Designing a nanobody against a Methanolobus acylphosphatase

Target, the acylphosphatase: MKKRAEIIIHGRVQKAGFRDFIDEIAFDLDLNGRVRNLDDGTVQVICEGEDSSITILLEKVNITQYPIKVMSIDVVYKEPTGEYSTFDIIREEDLKEAMYEKIDTMVMHLRGICLSP

Starting binder, a nanobody of 126 residues: QVQLQESGGGLVAAGGSLRLSCAASGNTFNIDTMGWYRQAPGKERELVASISIGGIRVYADSVKGRFTISRDNAKNTVYLAMASLKPEDTAVYYCAAALRTGGILPLIYEEDYQYWGQGTQVTVSS

The site combined a target helix carrying Asp51, Thr55, Leu58 and Glu59, the loop residue Asn62, and a strand running from Met71 to Lys78. All structures and binding effects described here came from computation rather than measurement. Residues are numbered sequentially along each chain, not by an antibody scheme.

At the start, the binder's CDR2 loop lay along the target strand. Its Arg57 made backbone hydrogen bonds with target Ile73 and Val75, and Tyr59 made another with Val75, while Ile56 rested on Ile73 and Val58 on Tyr77. In the framework, Asp61 and Lys64 formed salt bridges with target Lys78 and Glu6. From CDR3, Ile104 and Leu105 leaned on the helix. Every change was made to the binder, and each design was compared with the parent, meaning the best design up to that point.

1. R57S + L105F was predicted to weaken binding greatly. In the parent, CDR2 Arg57 had hydrogen-bonded to target Ser72 and formed a salt bridge with Asp74, and CDR3 Leu105 had lain against Thr55 and Leu58. Serine is short and uncharged, and phenylalanine is bulkier than leucine, so either might have been responsible. The variant had no reliable bound structure to inspect.

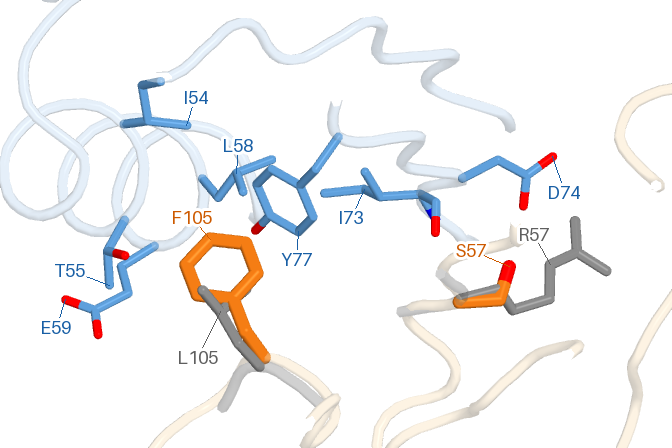
R57S + L105F overlaid on the parent's pose near target Thr55, Leu58 and Asp74, with old side chains gray, new ones orange and target residues blue. Each close-up shows one of several predicted models, with close polar atoms joined by dashes; the description keeps to bonds found in a majority of the models.

2. Versus the parent, the R57Q + Y59V variant was expected to be a much weaker binder. Both CDR2 residues had lain against target Asp74. Glutamine cannot form a salt bridge, and valine covers less surface than tyrosine. Both keep the backbone groups that had paired with the strand, yet no convincing complex emerged, which suggested that the side chains mattered too.

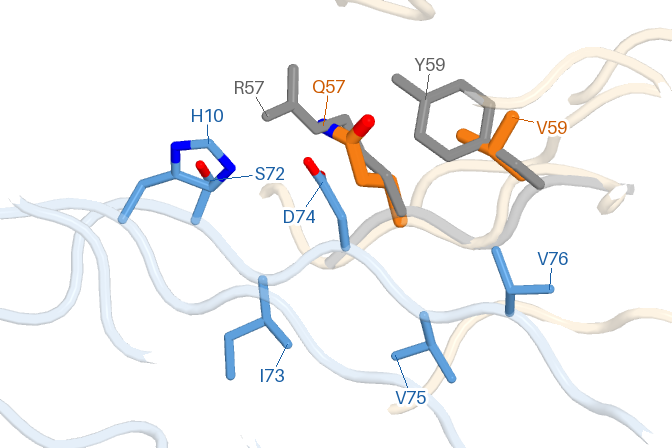
R57Q + Y59V overlaid on the parent's pose beside target Ser72, Ile73, Asp74 and Val75.

3. For R57T + L105F, the computed verdict was strongly destabilizing for binding. Threonine generally suits a strand, but it offered no charge for target Asp74, and the model could not place the binder with confidence. Because phenylalanine again replaced the leucine facing the helix, the two positions could not be judged separately.

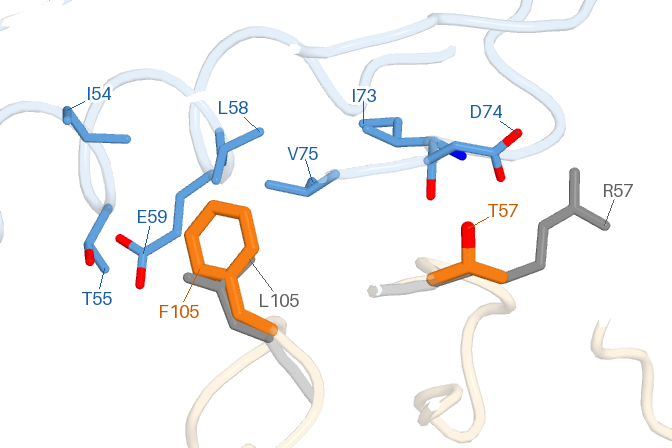
R57T + L105F overlaid on the parent's pose near target Thr55, Leu58 and Asp74.

4. With Y59R + L105Y, recognition of the target was predicted to deteriorate sharply. The design exchanged the CDR2 ring on target Asp74 for a flexible cation and put a large ring where leucine had met Thr55 and Leu58. Arginine beside an aspartate looks attractive on paper, but the binding mode became uncertain and no new contact could be assigned.

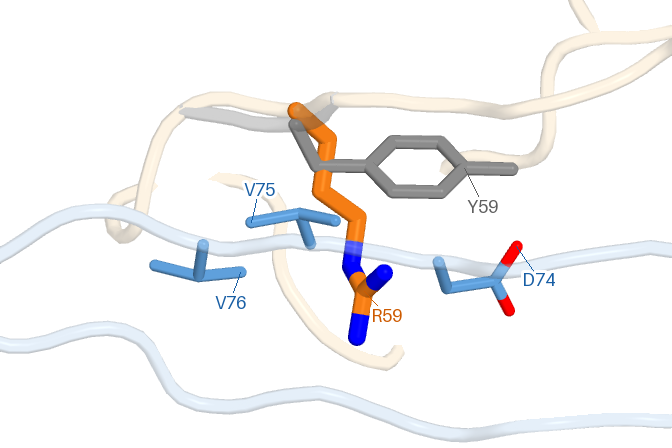
Y59R overlaid on the parent's pose beside target Asp74, Val75 and Val76.

5. What I56T did to modelled binding was weaken it severely. The binder's Ile56, in CDR2, had rested on target Ile73, and with threonine there no dependable pose remained. Threonine keeps the branched shape but is smaller and carries a hydroxyl, so this single change probably spoiled a close hydrophobic fit.

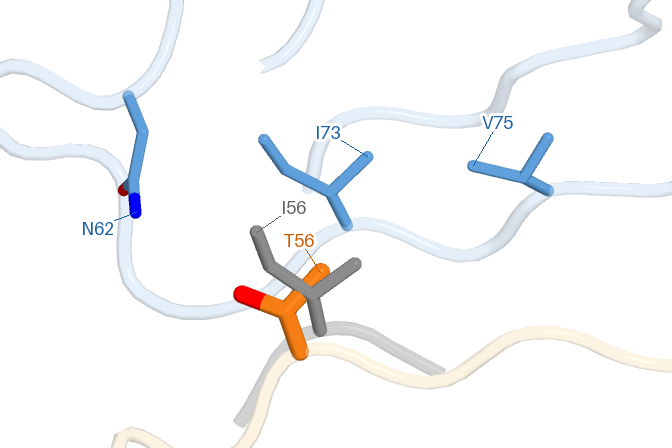
I56T beside target Asn62, Ile73 and Val75.

6. Against the parent, the I108D variant was predicted to bind far more weakly. Ile108, in CDR3, had only grazed target Tyr77, and losing so light a contact hardly explained why the complex became uncertain. One possibility was that a negative charge was unwelcome at this end of the site, which includes target Asp51.

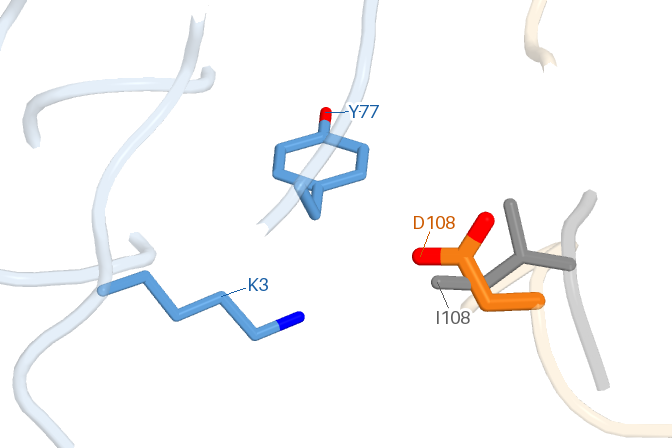
I108D overlaid on the parent's pose near target Lys3 and Tyr77.

7. T33V + V58A was computed to be highly destabilizing for binding. Thr33, in CDR1, had made no lasting contact with the target, whereas CDR2 Val58 had sat against target Tyr77. No trustworthy pose was found. Trimming valine to alanine plausibly removed useful packing, although an indirect effect of Val33 could not be excluded.

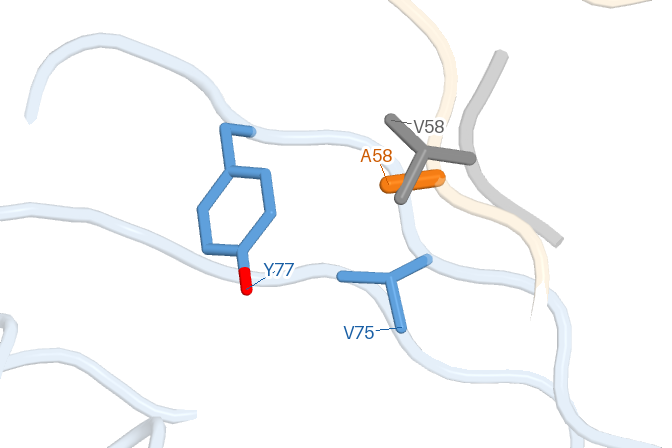
V58A beside target Val75 and Tyr77.

8. With G55N + L99D, recognition was predicted to improve greatly. In CDR2, Gly55 had only brushed target Ser72 and Ile73, whereas Asn55 made a backbone hydrogen bond with Ile73, apparently extending the pairing along the strand. Position 99, in CDR3, had no steady target contact before or after. The contacts thus pointed toward Asn55, though neither change was tested alone. This design became the parent.

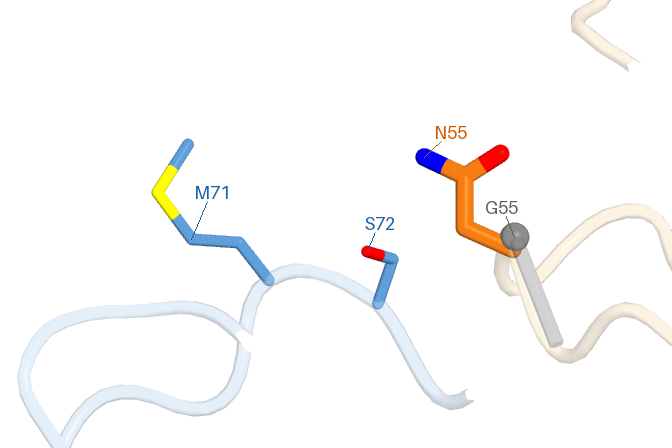
G55N beside target Met71 and Ser72.

9. D99L + L105I left predicted binding about as it was. The restored Leu99 still stayed clear of the target, and Ile105 kept leucine's contacts with target Thr55 and Leu58 while adding Glu59. Unless the two effects cancelled, Asp99 had contributed little and the helix accepted either aliphatic side chain. The parent was retained.

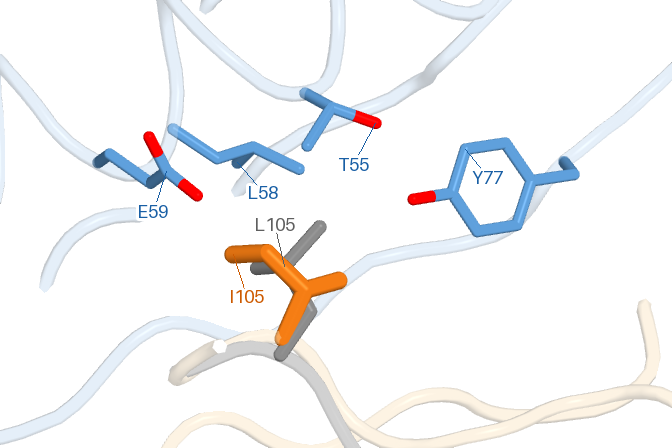
L105I against target Thr55, Leu58 and Glu59.

10. Versus the parent, the L105R variant was expected to be the stronger binder. Arg105 gave up leucine's contact with target Leu58, kept Thr55 and formed a salt bridge with Glu59. Its long chain and charged tip seemed well suited to this acidic helix. Elsewhere, binder Gly54 gained a backbone hydrogen bond to Asn62, Ile56 reached Leu58 and Val58 reached Val75, while Lys64 lost its salt bridge with Glu6. The change was carried forward.

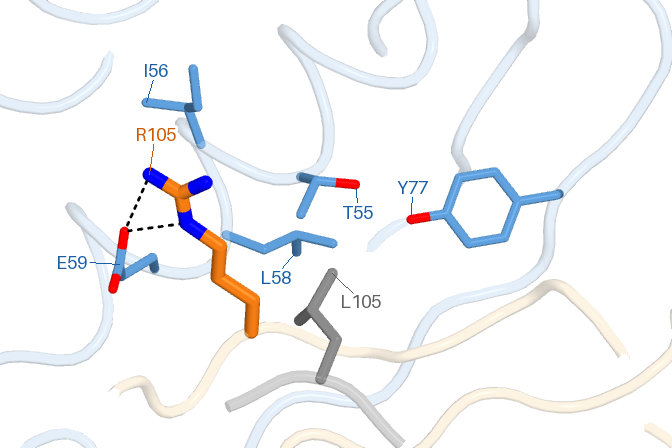
L105R against target Thr55, Leu58 and Glu59.

11. For I56A, the computed verdict was heavily destabilizing for binding. In this parent, the binder's Ile56 touched both target Leu58 and Ile73, spanning helix and strand. A methyl group was presumably too small to fill that space, and the variant had no well-defined bound position.

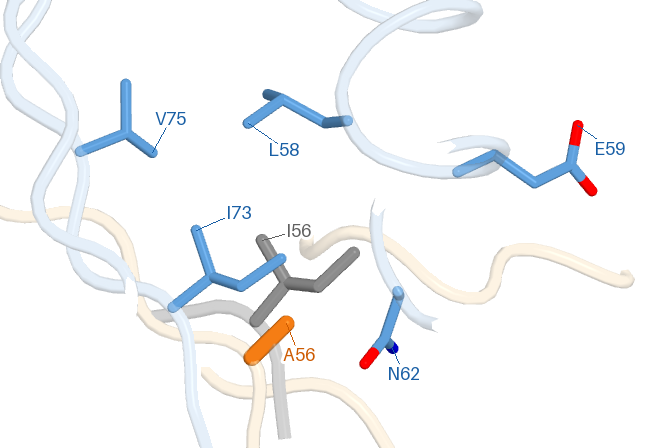
I56A overlaid on the parent's pose near target Leu58, Asn62 and Ile73.

12. With I56Y, predicted recognition deteriorated greatly. Tyrosine offered more surface to target Leu58 and Ile73 than isoleucine had, but no credible complex resulted. Since smaller and larger replacements had both fared badly, this spot appeared to select for shape as well as hydrophobicity.

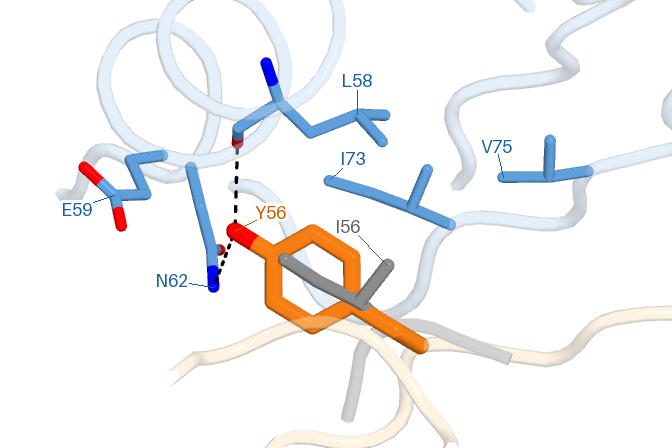
I56Y near target Leu58, Asn62 and Ile73.

13. I53T + I104P was predicted to strengthen binding. Position 53, in CDR2, made no steady target contact with either residue. In CDR3, Ile104 had lain on target Glu59 and Asn62, whereas Pro104 only skimmed Thr55 and Glu59. Binder Pro106 gained contact with Asp51, but Val58 lost Val75, Asp61 lost its packing on Lys78 and Arg105 lost Thr55. These contacts did not explain the gain, though proline may have stiffened the loop. Both changes passed into the new parent.

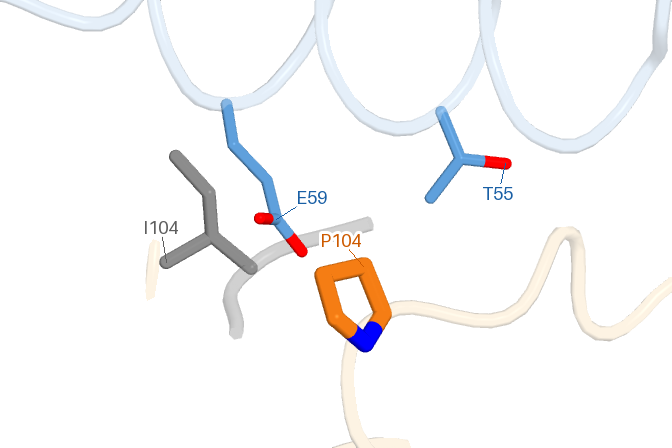
I104P near target Thr55 and Glu59, with the earlier binder overlaid on the new pose.

14. Compared with the parent, the R57K + Y109F variant was modelled as a far weaker binder. Lys57 kept the backbone bonds to target Ile73 and Val75 but, despite its charge, lost the salt bridge with Asp74. In CDR3, Tyr109 had packed against and hydrogen-bonded to target Asp51, which Phe109, lacking the hydroxyl, scarcely reached. Two conservative changes had each removed a polar interaction, and added packing by binder Tyr59 and Asp61 evidently did not compensate.

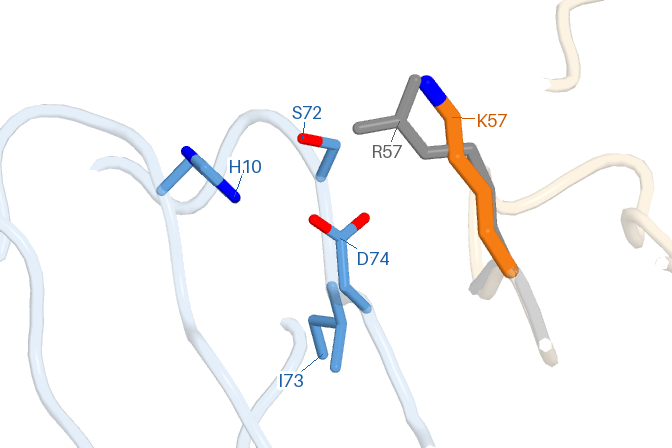
R57K beside target His10, Ser72, Ile73 and Asp74.

15. I56F + P106L was computed to be strongly destabilizing for binding. Phe56 still met target Leu58 and Ile73 and also reached Asn62. In CDR3, Leu106 lay on Leu58 where proline had lain on Asp51, and binder Leu107 moved onto Asp51 and Tyr77 as Ile108 left Tyr77. An awkward ring at 56 or the rearranged loop could have been the cause, and the new contacts brought no net benefit.

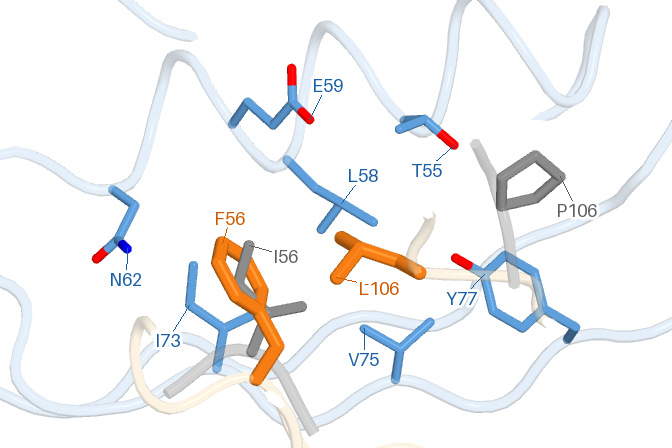
I56F + P106L near target Thr55, Leu58, Asn62 and Ile73.

16. With N55G + I108P, recognition was expected to deteriorate sharply. In this parent, Asn55 hydrogen-bonded to the backbone of target Met71 and lay against Ser72. Glycine lost both contacts, although it kept the backbone bond with Ile73. Pro108 still touched target Tyr77, binder Pro106 shifted from Asp51 to Thr55, and Tyr59 gained packing on Asp74. The result fitted a role for the asparagine side chain, but the new proline might also have distorted CDR3.

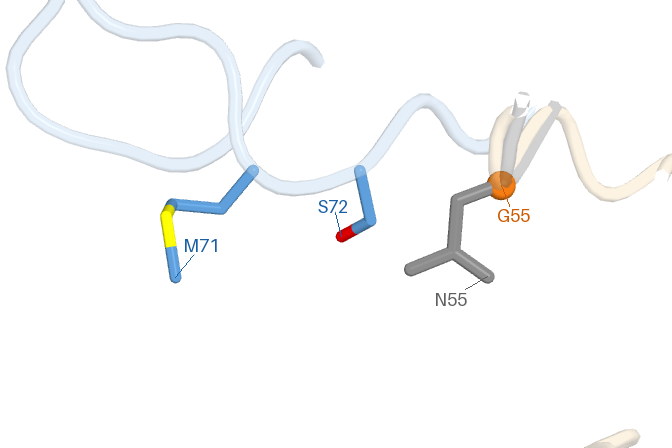
N55G beside target Met71 and Ser72.

17. P104I + I108Q left modelled binding essentially unaltered. Ile104 settled on target Thr55 and Glu59, which proline had only skimmed. Gln108 stayed against Tyr77 and hydrogen-bonded to Lys3, Asp51 and Tyr77. Binder Tyr109 also gained a bond to Lys3, while Pro106 lost Asp51. The extra hydrogen bonds gave no clear advantage, perhaps because such groups must first give up bonds to water. The parent was retained.

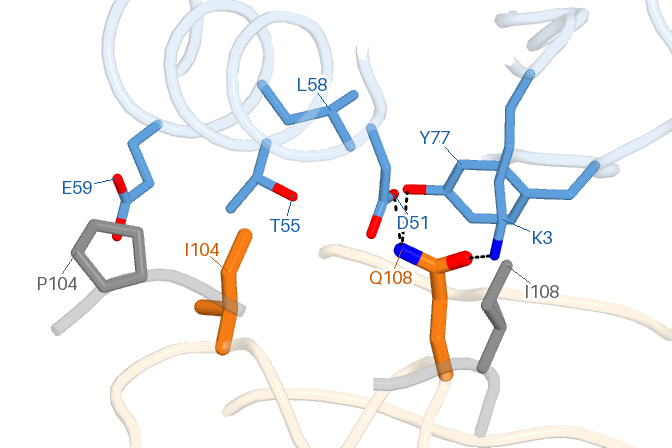
P104I + I108Q near target Lys3, Asp51, Thr55, Glu59 and Tyr77.

The best design overall was design 13, which carried I53T + G55N + L99D + I104P + L105R. It had a confidently modelled interface and was predicted to bind far better than the starting nanobody.

Final sequence: QVQLQESGGGLVAAGGSLRLSCAASGNTFNIDTMGWYRQAPGKERELVASISTGNIRVYADSVKGRFTISRDNAKNTVYLAMASLKPEDTAVYYCAAADRTGGPRPLIYEEDYQYWGQGTQVTVSS

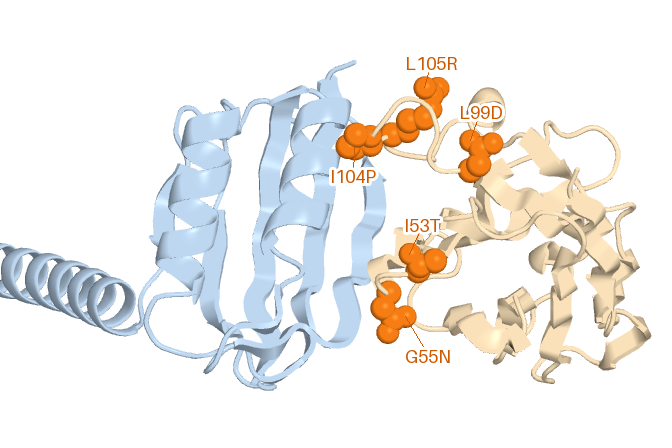
The whole final complex, with the target pale blue, the binder pale orange and the side chains that differ from the start as orange spheres.

Above all, the predictions favored a CDR2 that paired with the target strand, with backbone hydrogen bonds from binder positions 55, 57 and 59 to Ile73 and Val75. The preferred side chains were asparagine at 55 for target Met71 and Ser72, isoleucine at 56 for Leu58 and Ile73, arginine at 57 for Asp74, valine at 58 for Tyr77, and tyrosine at 59. The evidence was firmest at 56, where threonine, alanine and tyrosine each greatly weakened predicted binding on their own. The other four positions were changed only in pairs. Binder Gly54 added a bond to target Asn62, and framework Asp61 and Lys64 rested on Val76.

In CDR3, the predictions favored Pro106 and Tyr109 against target Asp51, with an uncharged residue such as isoleucine or glutamine at 108 beside Tyr77. Arginine was preferred to leucine at 105, although its salt bridge with Glu59 was not among the firm contacts of the final model. They argued against shrinking Ile56 or making it aromatic, and against aspartate at 108. On the weaker evidence of paired changes, they also discouraged replacing Arg57, even with lysine, removing the hydroxyl of Tyr109, or putting an aromatic ring at 105.